Antibody variants against a bacterial BolA family transcriptional regulator

Our target is a bacterial transcriptional regulator of the BolA protein family: MAMPAAEIEAMIRAALPDAIVEITDLAGDGDHYSARVVSQAFAGLTRVKQHKLVYDALGGRMGGQLHALQLTTSVPN

We start from this antibody Fv, numbered sequentially along its heavy and light chains: VH: EVQLVQSGAEVKKPGSSVKVSCKASGGTSRSIISSWVRQAPGQGLEWMGGIKLDHGTTNYAQKFQGRVTITADESTSTAYMELSSLRSEDTAVYYCARWTINYDFVIQVSWGQGTLVTVSS VL: NFMLTQPHSVSESPGKTVTISCTRSSGNIVRRGVYWYQQRPGSAPTTVIYRNDKRPSGVPDRFSGSIDSSSNSASLTISGLKTEDEADYYCQSTDKSVNVRVFGGGTKLTVL

Modelled complex:
């Protein structure tokens, strides 16, 4: 079974407590998601490093329970 | 874009069953969902159910729970919808729709040509 | 479950702009992608918007989609109306908790 959007959101917020997280189920199938994550933790980081922080927050679930995740990361205005 | 071809029109008696097929061909994106939608004469689109092609997991609208069965044979790229205990209000055009996704997260939703099922005594 | 409410009909002149609304009765519309379908008379539906605001290949850029979270609604906007745009338009979304798909009642667009 795919990972619920609420679980993805909770794992990200656990690692990045200040994060604003918006999760979209792209096809309504619980398998393919888009996530927009806004956190001060991204300040000074390249996009690759910002995405790595989010992937690390998911505890290696990419490719297992979580089939696909499209990311957009940014620093708060 | 994937192309979907459905089986031909059918005339059925009340109480019988109908099974409509939907064969996919072409396209390069991965199919993830096969969905079934019907449209009664002069009416809007009504979702009946679907199957997640990766898992085989089905999901049905409550209205059709117990009467509809959706299956897929991905070796032939064909999905099926079977509706049992037919009544006159089941007269409709039955459409299949197929979601595909590529590695850039582009989603395509393609529609079959529709299959008219007429239920009459 | 939830409902998606669309106006029954809209009309506008060629070259003008029309907006078709799709209001969700409960649950947050922004969490699930909204899809828009065009159905010309006698034809199968075709997809004109996926994931709220994305156009499939081959759909003219005069078609656009948007979400308004404050009103819990989606909109399909068609600018530069052409007579070939005369069709029924349906929005579709999903119920996050039970993975059920719901269509709006449809909107008949007349191009006068």

Every structure and outcome here is a computed prediction, with nothing measured in a lab.

1. We begin with heavy R30->M, heavy I33->L and light G33->K. The starting antibody has no reliable placement on the target, so we cannot say what the old residues touch. In models of the complex, this candidate binds less favorably than the start. It cannot be placed reliably either, which leaves no contacts to explain the difference. We keep the start.

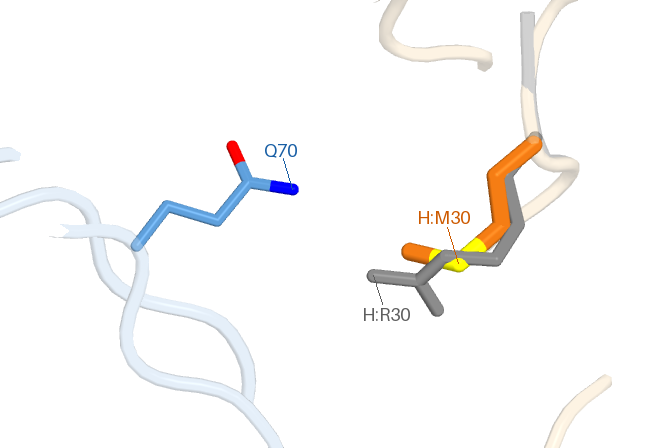
Heavy R30->M near target Q70, with the old binder laid onto the new pose, the old side chain in gray, the new one in orange and the target in blue. These views use one predicted model apiece and draw its polar contacts as dashes; the discussion ignores those that don't recur across predictions.

2. Now take heavy H55->S in CDR-H2 and heavy Y103->D in CDR-H3, again with the old contacts unknown. Judged against the start, the pair confers greatly improved predicted binding, and this becomes the best design so far. We now have a defined pose, yet neither new residue holds a steady contact with the target. Perhaps removing a bulky ring lets the loops settle, but we cannot tell which edit matters.

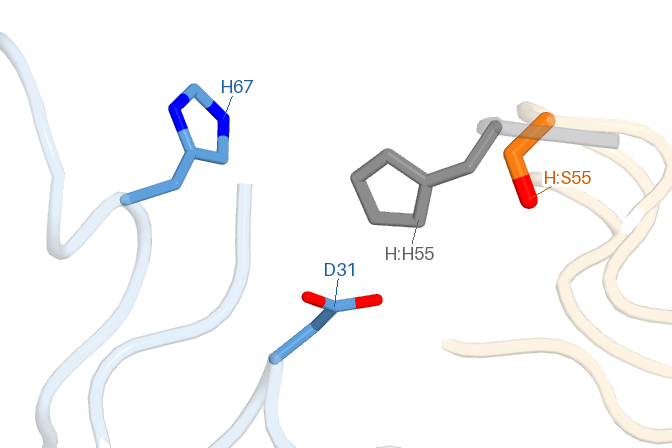
Heavy H55->S, shown with target D31 and H67.

3. This candidate combines light R32->K, T94->R and R101->S. Light R32 forms a salt bridge with target D25, light T94 rests on target G28, and light R101 hydrogen-bonds to the backbone of target A27. For binding, the set is predicted to be detrimental, so we drop it. Light R94 takes up the bond to A27 that light S101 loses, and light K96 reaches target G30. However, light K32 only grazes the target, and light V30 loses its backbone bond to target T24. Those losses along the target's strand may outweigh the gains.

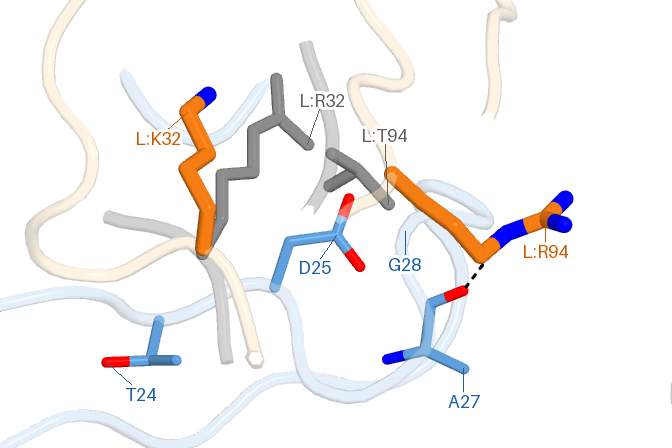
Light T94->R and R32->K, with target T24, D25, A27 and G28.

4. Next come heavy I101->L and light R32->N. The isoleucine, in CDR-H3, lies against target H32, while the arginine, in CDR-L1, pairs with target D25. This variant is expected to lose a great deal of affinity, and we set it aside. Its pose is uncertain. Asparagine cannot form a salt bridge and leucine branches differently from isoleucine, so either edit could be responsible.

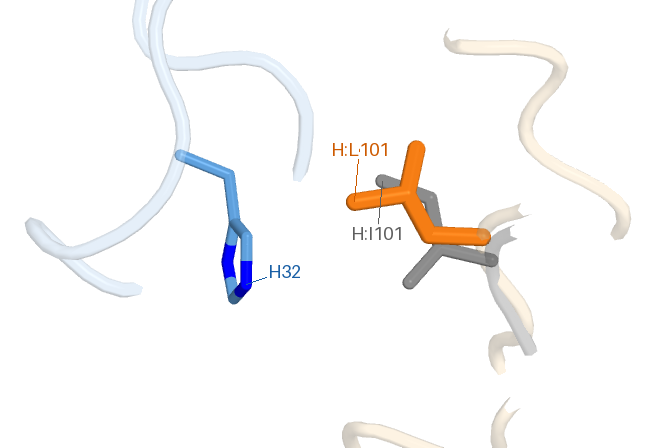
Heavy I101->L beside target H32.

5. Consider heavy R30->T, heavy F105->Q and light R51->N. Heavy R30 hydrogen-bonds to target H32, and heavy F105 nestles among target L26, A68, L69 and Q70. Light R51, in CDR-L2, touches that same L26 and hydrogen-bonds to Q70. In the modelled complex, the candidate binds less favorably than the best design so far. Heavy T30 has no lasting contact, heavy Q105 retains only target Q70, and light N51 only target L26. The thinner interface probably explains the result, though all three edits may share in it.

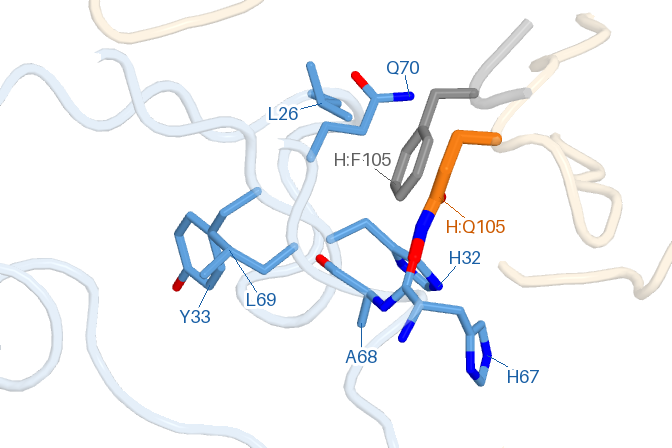
Heavy F105->Q among target residues including L26, A68, L69 and Q70.

6. Here we have heavy D54->H and light R101->V. Heavy D54 sits close to another negative charge, target D31, and light R101 bonds to the backbone of target A27. Against the best design so far, the pair confers sharply diminished binding in the prediction. No dependable pose emerges. Any relief from charge repulsion may be outweighed by losing the arginine, whose side-chain hydrogen bond valine cannot supply.

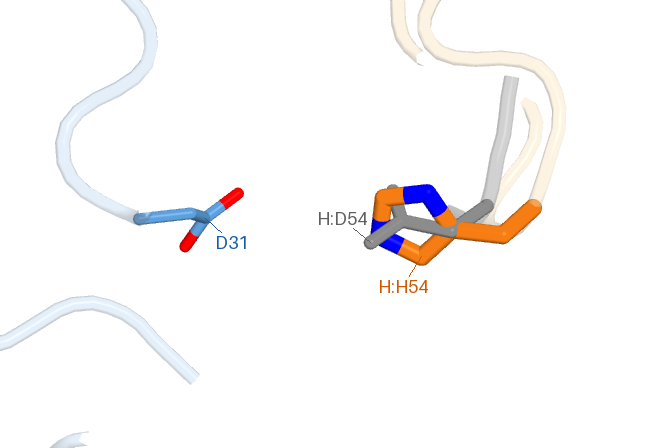
Heavy D54->H near target D31, with the variant laid onto the earlier design's pose.

7. Now a single edit, light Y35->G. This CDR-L1 tyrosine hydrogen-bonds to the backbone of target L26. For predicted binding, the edit is strongly detrimental, so the tyrosine stays. With glycine, the antibody has no clear placement. Removing the whole side chain probably costs both the bond and the support that the ring gives neighboring loops.

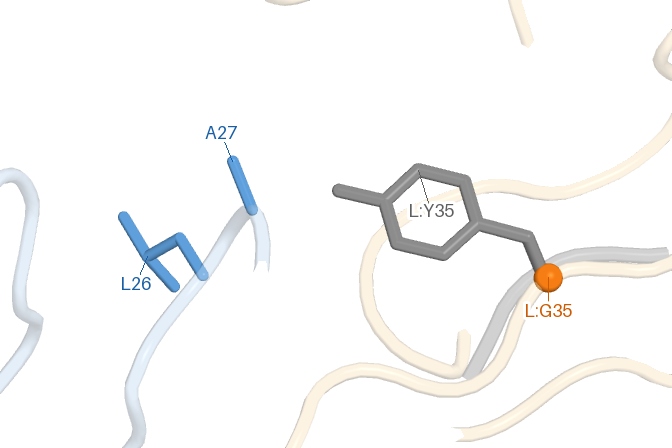
Light Y35->G near target L26 and A27, with the variant overlaid on the earlier design's pose.

8. This candidate carries heavy I33->N, light V30->E and light R31->T. Heavy I33 touches target D29. Light V30 lies against target E22 and makes a backbone hydrogen bond to target T24, while light R31 pairs with target E9 and bonds backbone to backbone with target D25. The variant is predicted to lose much of its affinity, and we leave it behind. Without a trustworthy pose we can only infer why: adding an acid and removing a base should suit this acidic patch poorly.

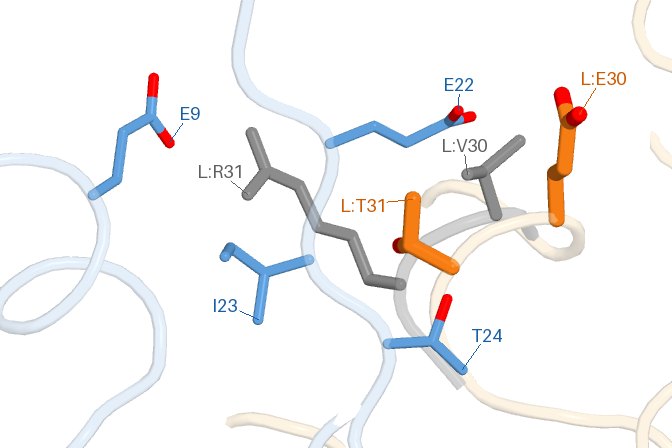
Light R31->T and V30->E, with target E9, E22, I23 and T24.

9. What about heavy F105->L alone? The phenylalanine reaches from CDR-H3 to target L26, A68, L69 and Q70. In the computed complex, this candidate binds far less favorably than the best design so far. Its position on the target becomes uncertain too. Leucine is also hydrophobic, so the site seems to need something more, probably the size and flat face of the ring.

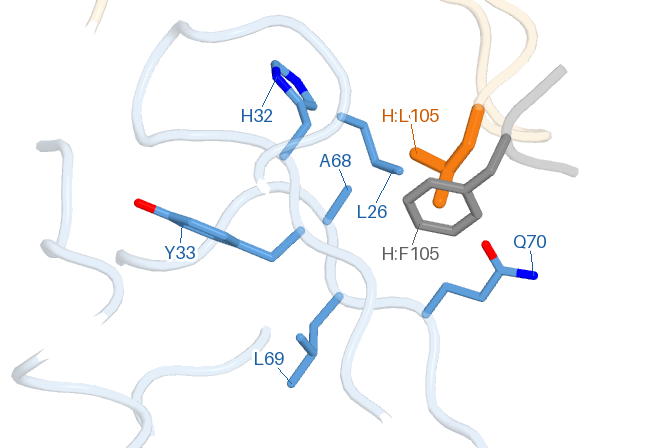
Heavy F105->L, with target L26, H32, Y33, A68, L69 and Q70.

10. We turn to heavy F105->R, light R31->K and light R51->L. The phenylalanine fills the patch just described, light R31 makes a salt bridge to target E9, and light R51 contacts target L26 and Q70. Compared with the best design so far, these edits confer much weaker predicted binding. The new contacts cannot be read with confidence. A charge in the ring's largely nonpolar site is a plausible cause, as is losing light R51's hydrogen bond.

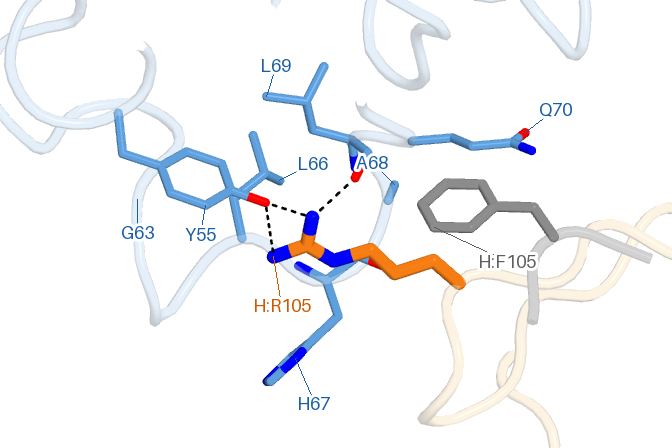
Heavy F105->R, with target residues including H67, A68, L69 and Q70.

11. Light K96->D reverses a charge in CDR-L3, at a residue with no stable contact with the target. For binding, the edit is predicted to be beneficial, and we carry it forward. The aspartate makes no stable contact either, so direct contacts do not explain the gain. An effect on the loop's shape is one possibility.

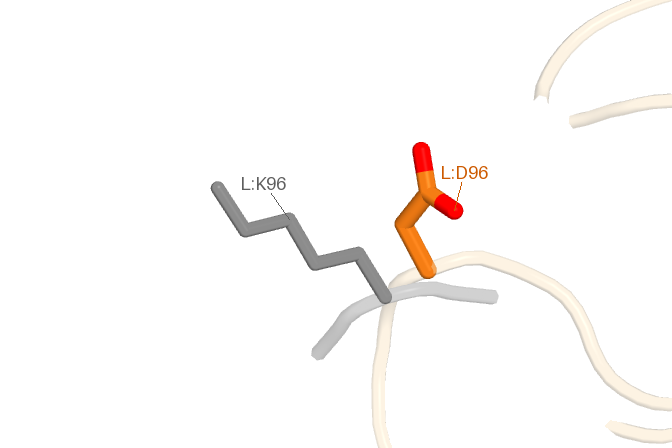
Light K96->D, with no target residue near enough to draw.

12. Next are two conservative edits, heavy I33->V and heavy I101->L. These isoleucines lean on target D29 and H32, respectively. The variant is expected to suffer a large loss of affinity, so we keep neither edit. It has no convincing pose. Heavy I101->L also appears in candidate 4, which suggests that isoleucine's shape matters there, although neither candidate tests that edit alone.

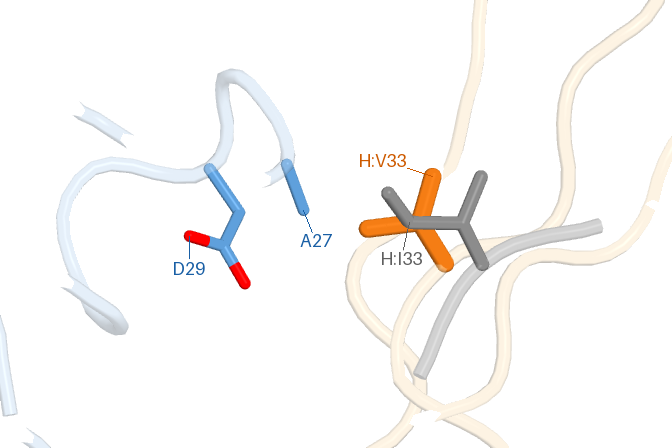
Heavy I33->V beside target A27 and D29.

13. Now we pair heavy T100->L with light N99->K. The threonine has no persistent target contact, and the asparagine only brushes target G28 and D29. When the complex is modelled, this candidate binds much less favorably than the best design so far. Its placement is unresolved, and the sparse old contacts do not account for so large an effect. The bigger side chains might disturb CDR-H3 or crowd the target's loop.

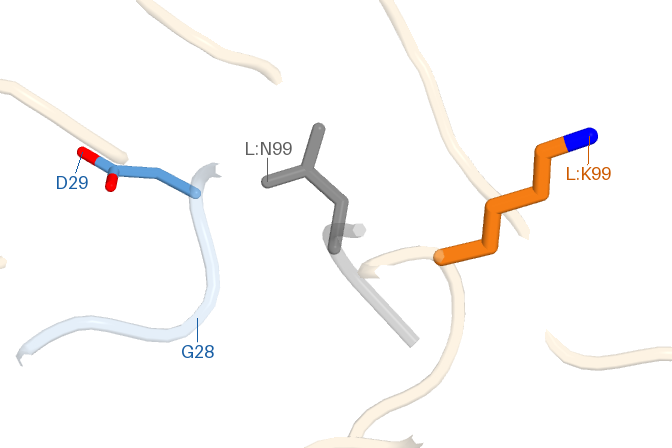
Light N99->K near target G28 and D29, with the variant laid onto the earlier design's pose.

14. Take heavy I33->T, light R32->K and light G33->A. Heavy I33 rests on target D29. In the current model light R32 touches target D25 without a salt bridge, and light G33 shares a backbone hydrogen bond with that same residue. Judged against the best design so far, the set confers improved predicted binding, and we adopt all three edits. Light K32 forms a salt bridge with D25, light A33 keeps the backbone bond and adds contact with target L26, and heavy T33 only skims D29. The light-chain edits look like the source of the gain, but neither is isolated.

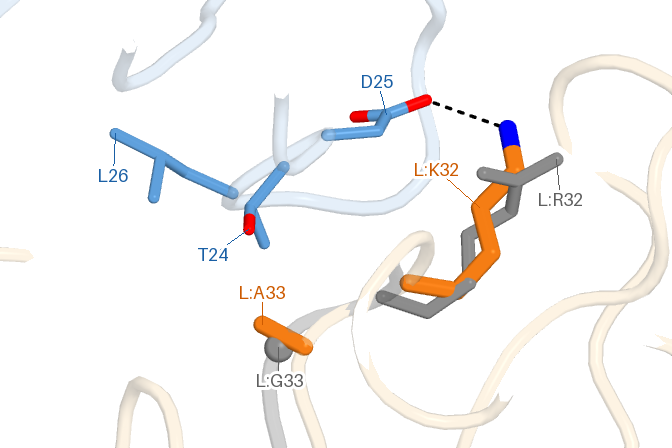
Light G33->A and R32->K, with target T24, D25 and L26.

15. Heavy T33->I restores the earlier CDR-H1 residue, where threonine makes only glancing contact with target D29. For predicted binding, the edit is roughly neutral, and we stay with threonine. Isoleucine regains the closer fit against D29 to no evident benefit. That points to the two light-chain edits, as a pair, for the previous gain.

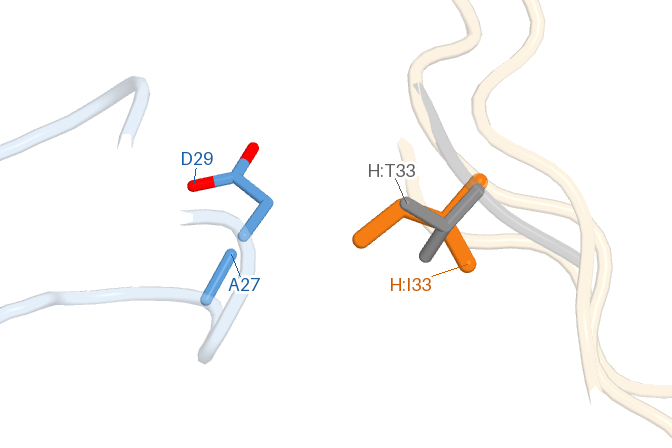
Heavy T33->I beside target A27 and D29.

16. Here the edits are light R31->V and light T94->S. The arginine has its salt bridge to target E9 and its backbone bond with target D25, and the threonine sits against target G28. The variant is expected to keep about the same affinity, so the best design so far stands. Light V31 loses the salt bridge but preserves the backbone bond, while light S94 just grazes target A27 and G28. The salt bridge thus appears dispensable in this setting.

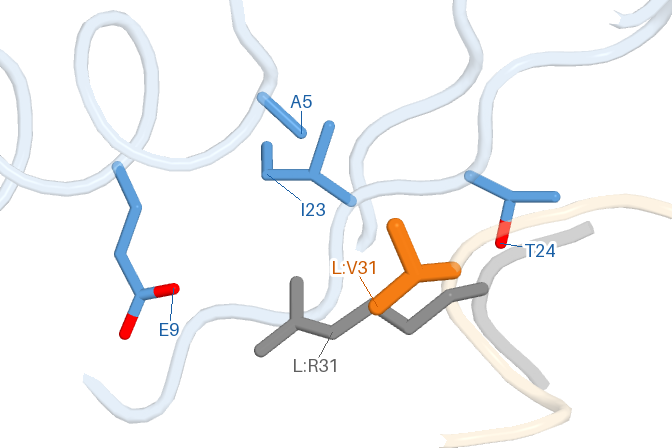
Light R31->V, with target A5, E9, I23 and T24.

17. Consider heavy D103->G, heavy I107->W and light N99->S. Heavy D103 brushes target H67, heavy I107 lies on target L26 and A27, and light N99 now bonds backbone to backbone with target G28 and touches target D29. In the predicted complex, this candidate binds far less favorably than the best design so far. Heavy W107 keeps the old contacts and reaches target H32, but heavy I101 loses H32 and heavy F105 loses H67. Heavy G103 has no steady contact, and light S99 lacks the backbone bond. Tryptophan may crowd its neighbors, though the other edits could also contribute.

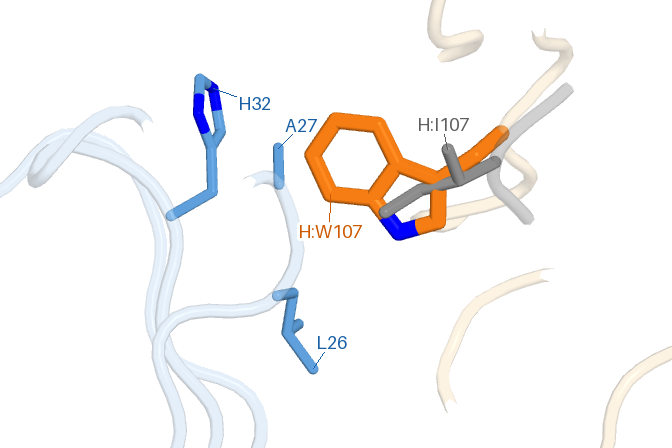
Heavy I107->W, with target L26, A27 and H32.

The best design overall is candidate 14, with a confidently modelled interface and far better predicted binding than the start. It carries heavy I33->T, H55->S and Y103->D, together with light R32->K, G33->A and K96->D: VH: EVQLVQSGAEVKKPGSSVKVSCKASGGTSRSITSSWVRQAPGQGLEWMGGIKLDSGTTNYAQKFQGRVTITADESTSTAYMELSSLRSEDTAVYYCARWTINDDFVIQVSWGQGTLVTVSS VL: NFMLTQPHSVSESPGKTVTISCTRSSGNIVRKAVYWYQQRPGSAPTTVIYRNDKRPSGVPDRFSGSIDSSSNSASLTISGLKTEDEADYYCQSTDDSVNVRVFGGGTKLTVL

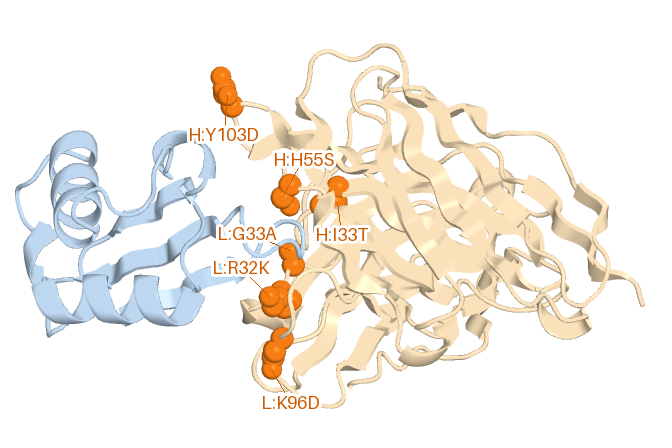
The whole final complex, with the target in pale blue, the binder in pale orange and the side chains that differ from the start as orange spheres.

So what does this target want? The predictions favor a binder that grips its strand and loop from E22 to H32 and covers the neighboring patch from H67 to Q70. The clearest preferences, each supported by a single edit, are phenylalanine at heavy 105 on that patch and tyrosine at light 35, bonding to the backbone of target L26. Combined edits suggest keeping isoleucines at heavy 101 and 107 for packing, arginines at light 51 and 101 for hydrogen bonds, and asparagine at light 99 against the target's loop.

Along the acidic strand, the models favor backbone pairing by CDR-L1, with valine at light 30, a positive lysine at light 32 and a small alanine at light 33. Light 31 and heavy 33 allow some latitude. Serine at heavy 55 with aspartate at heavy 103 is favored, as is aspartate at light 96, for reasons the contacts do not reveal.

The predictions argue against giving up the rings at heavy 105 and light 35. More tentatively, they also argue against placing an acid beside target E22, removing the positive charge facing target D25, or adding bulk at heavy 107.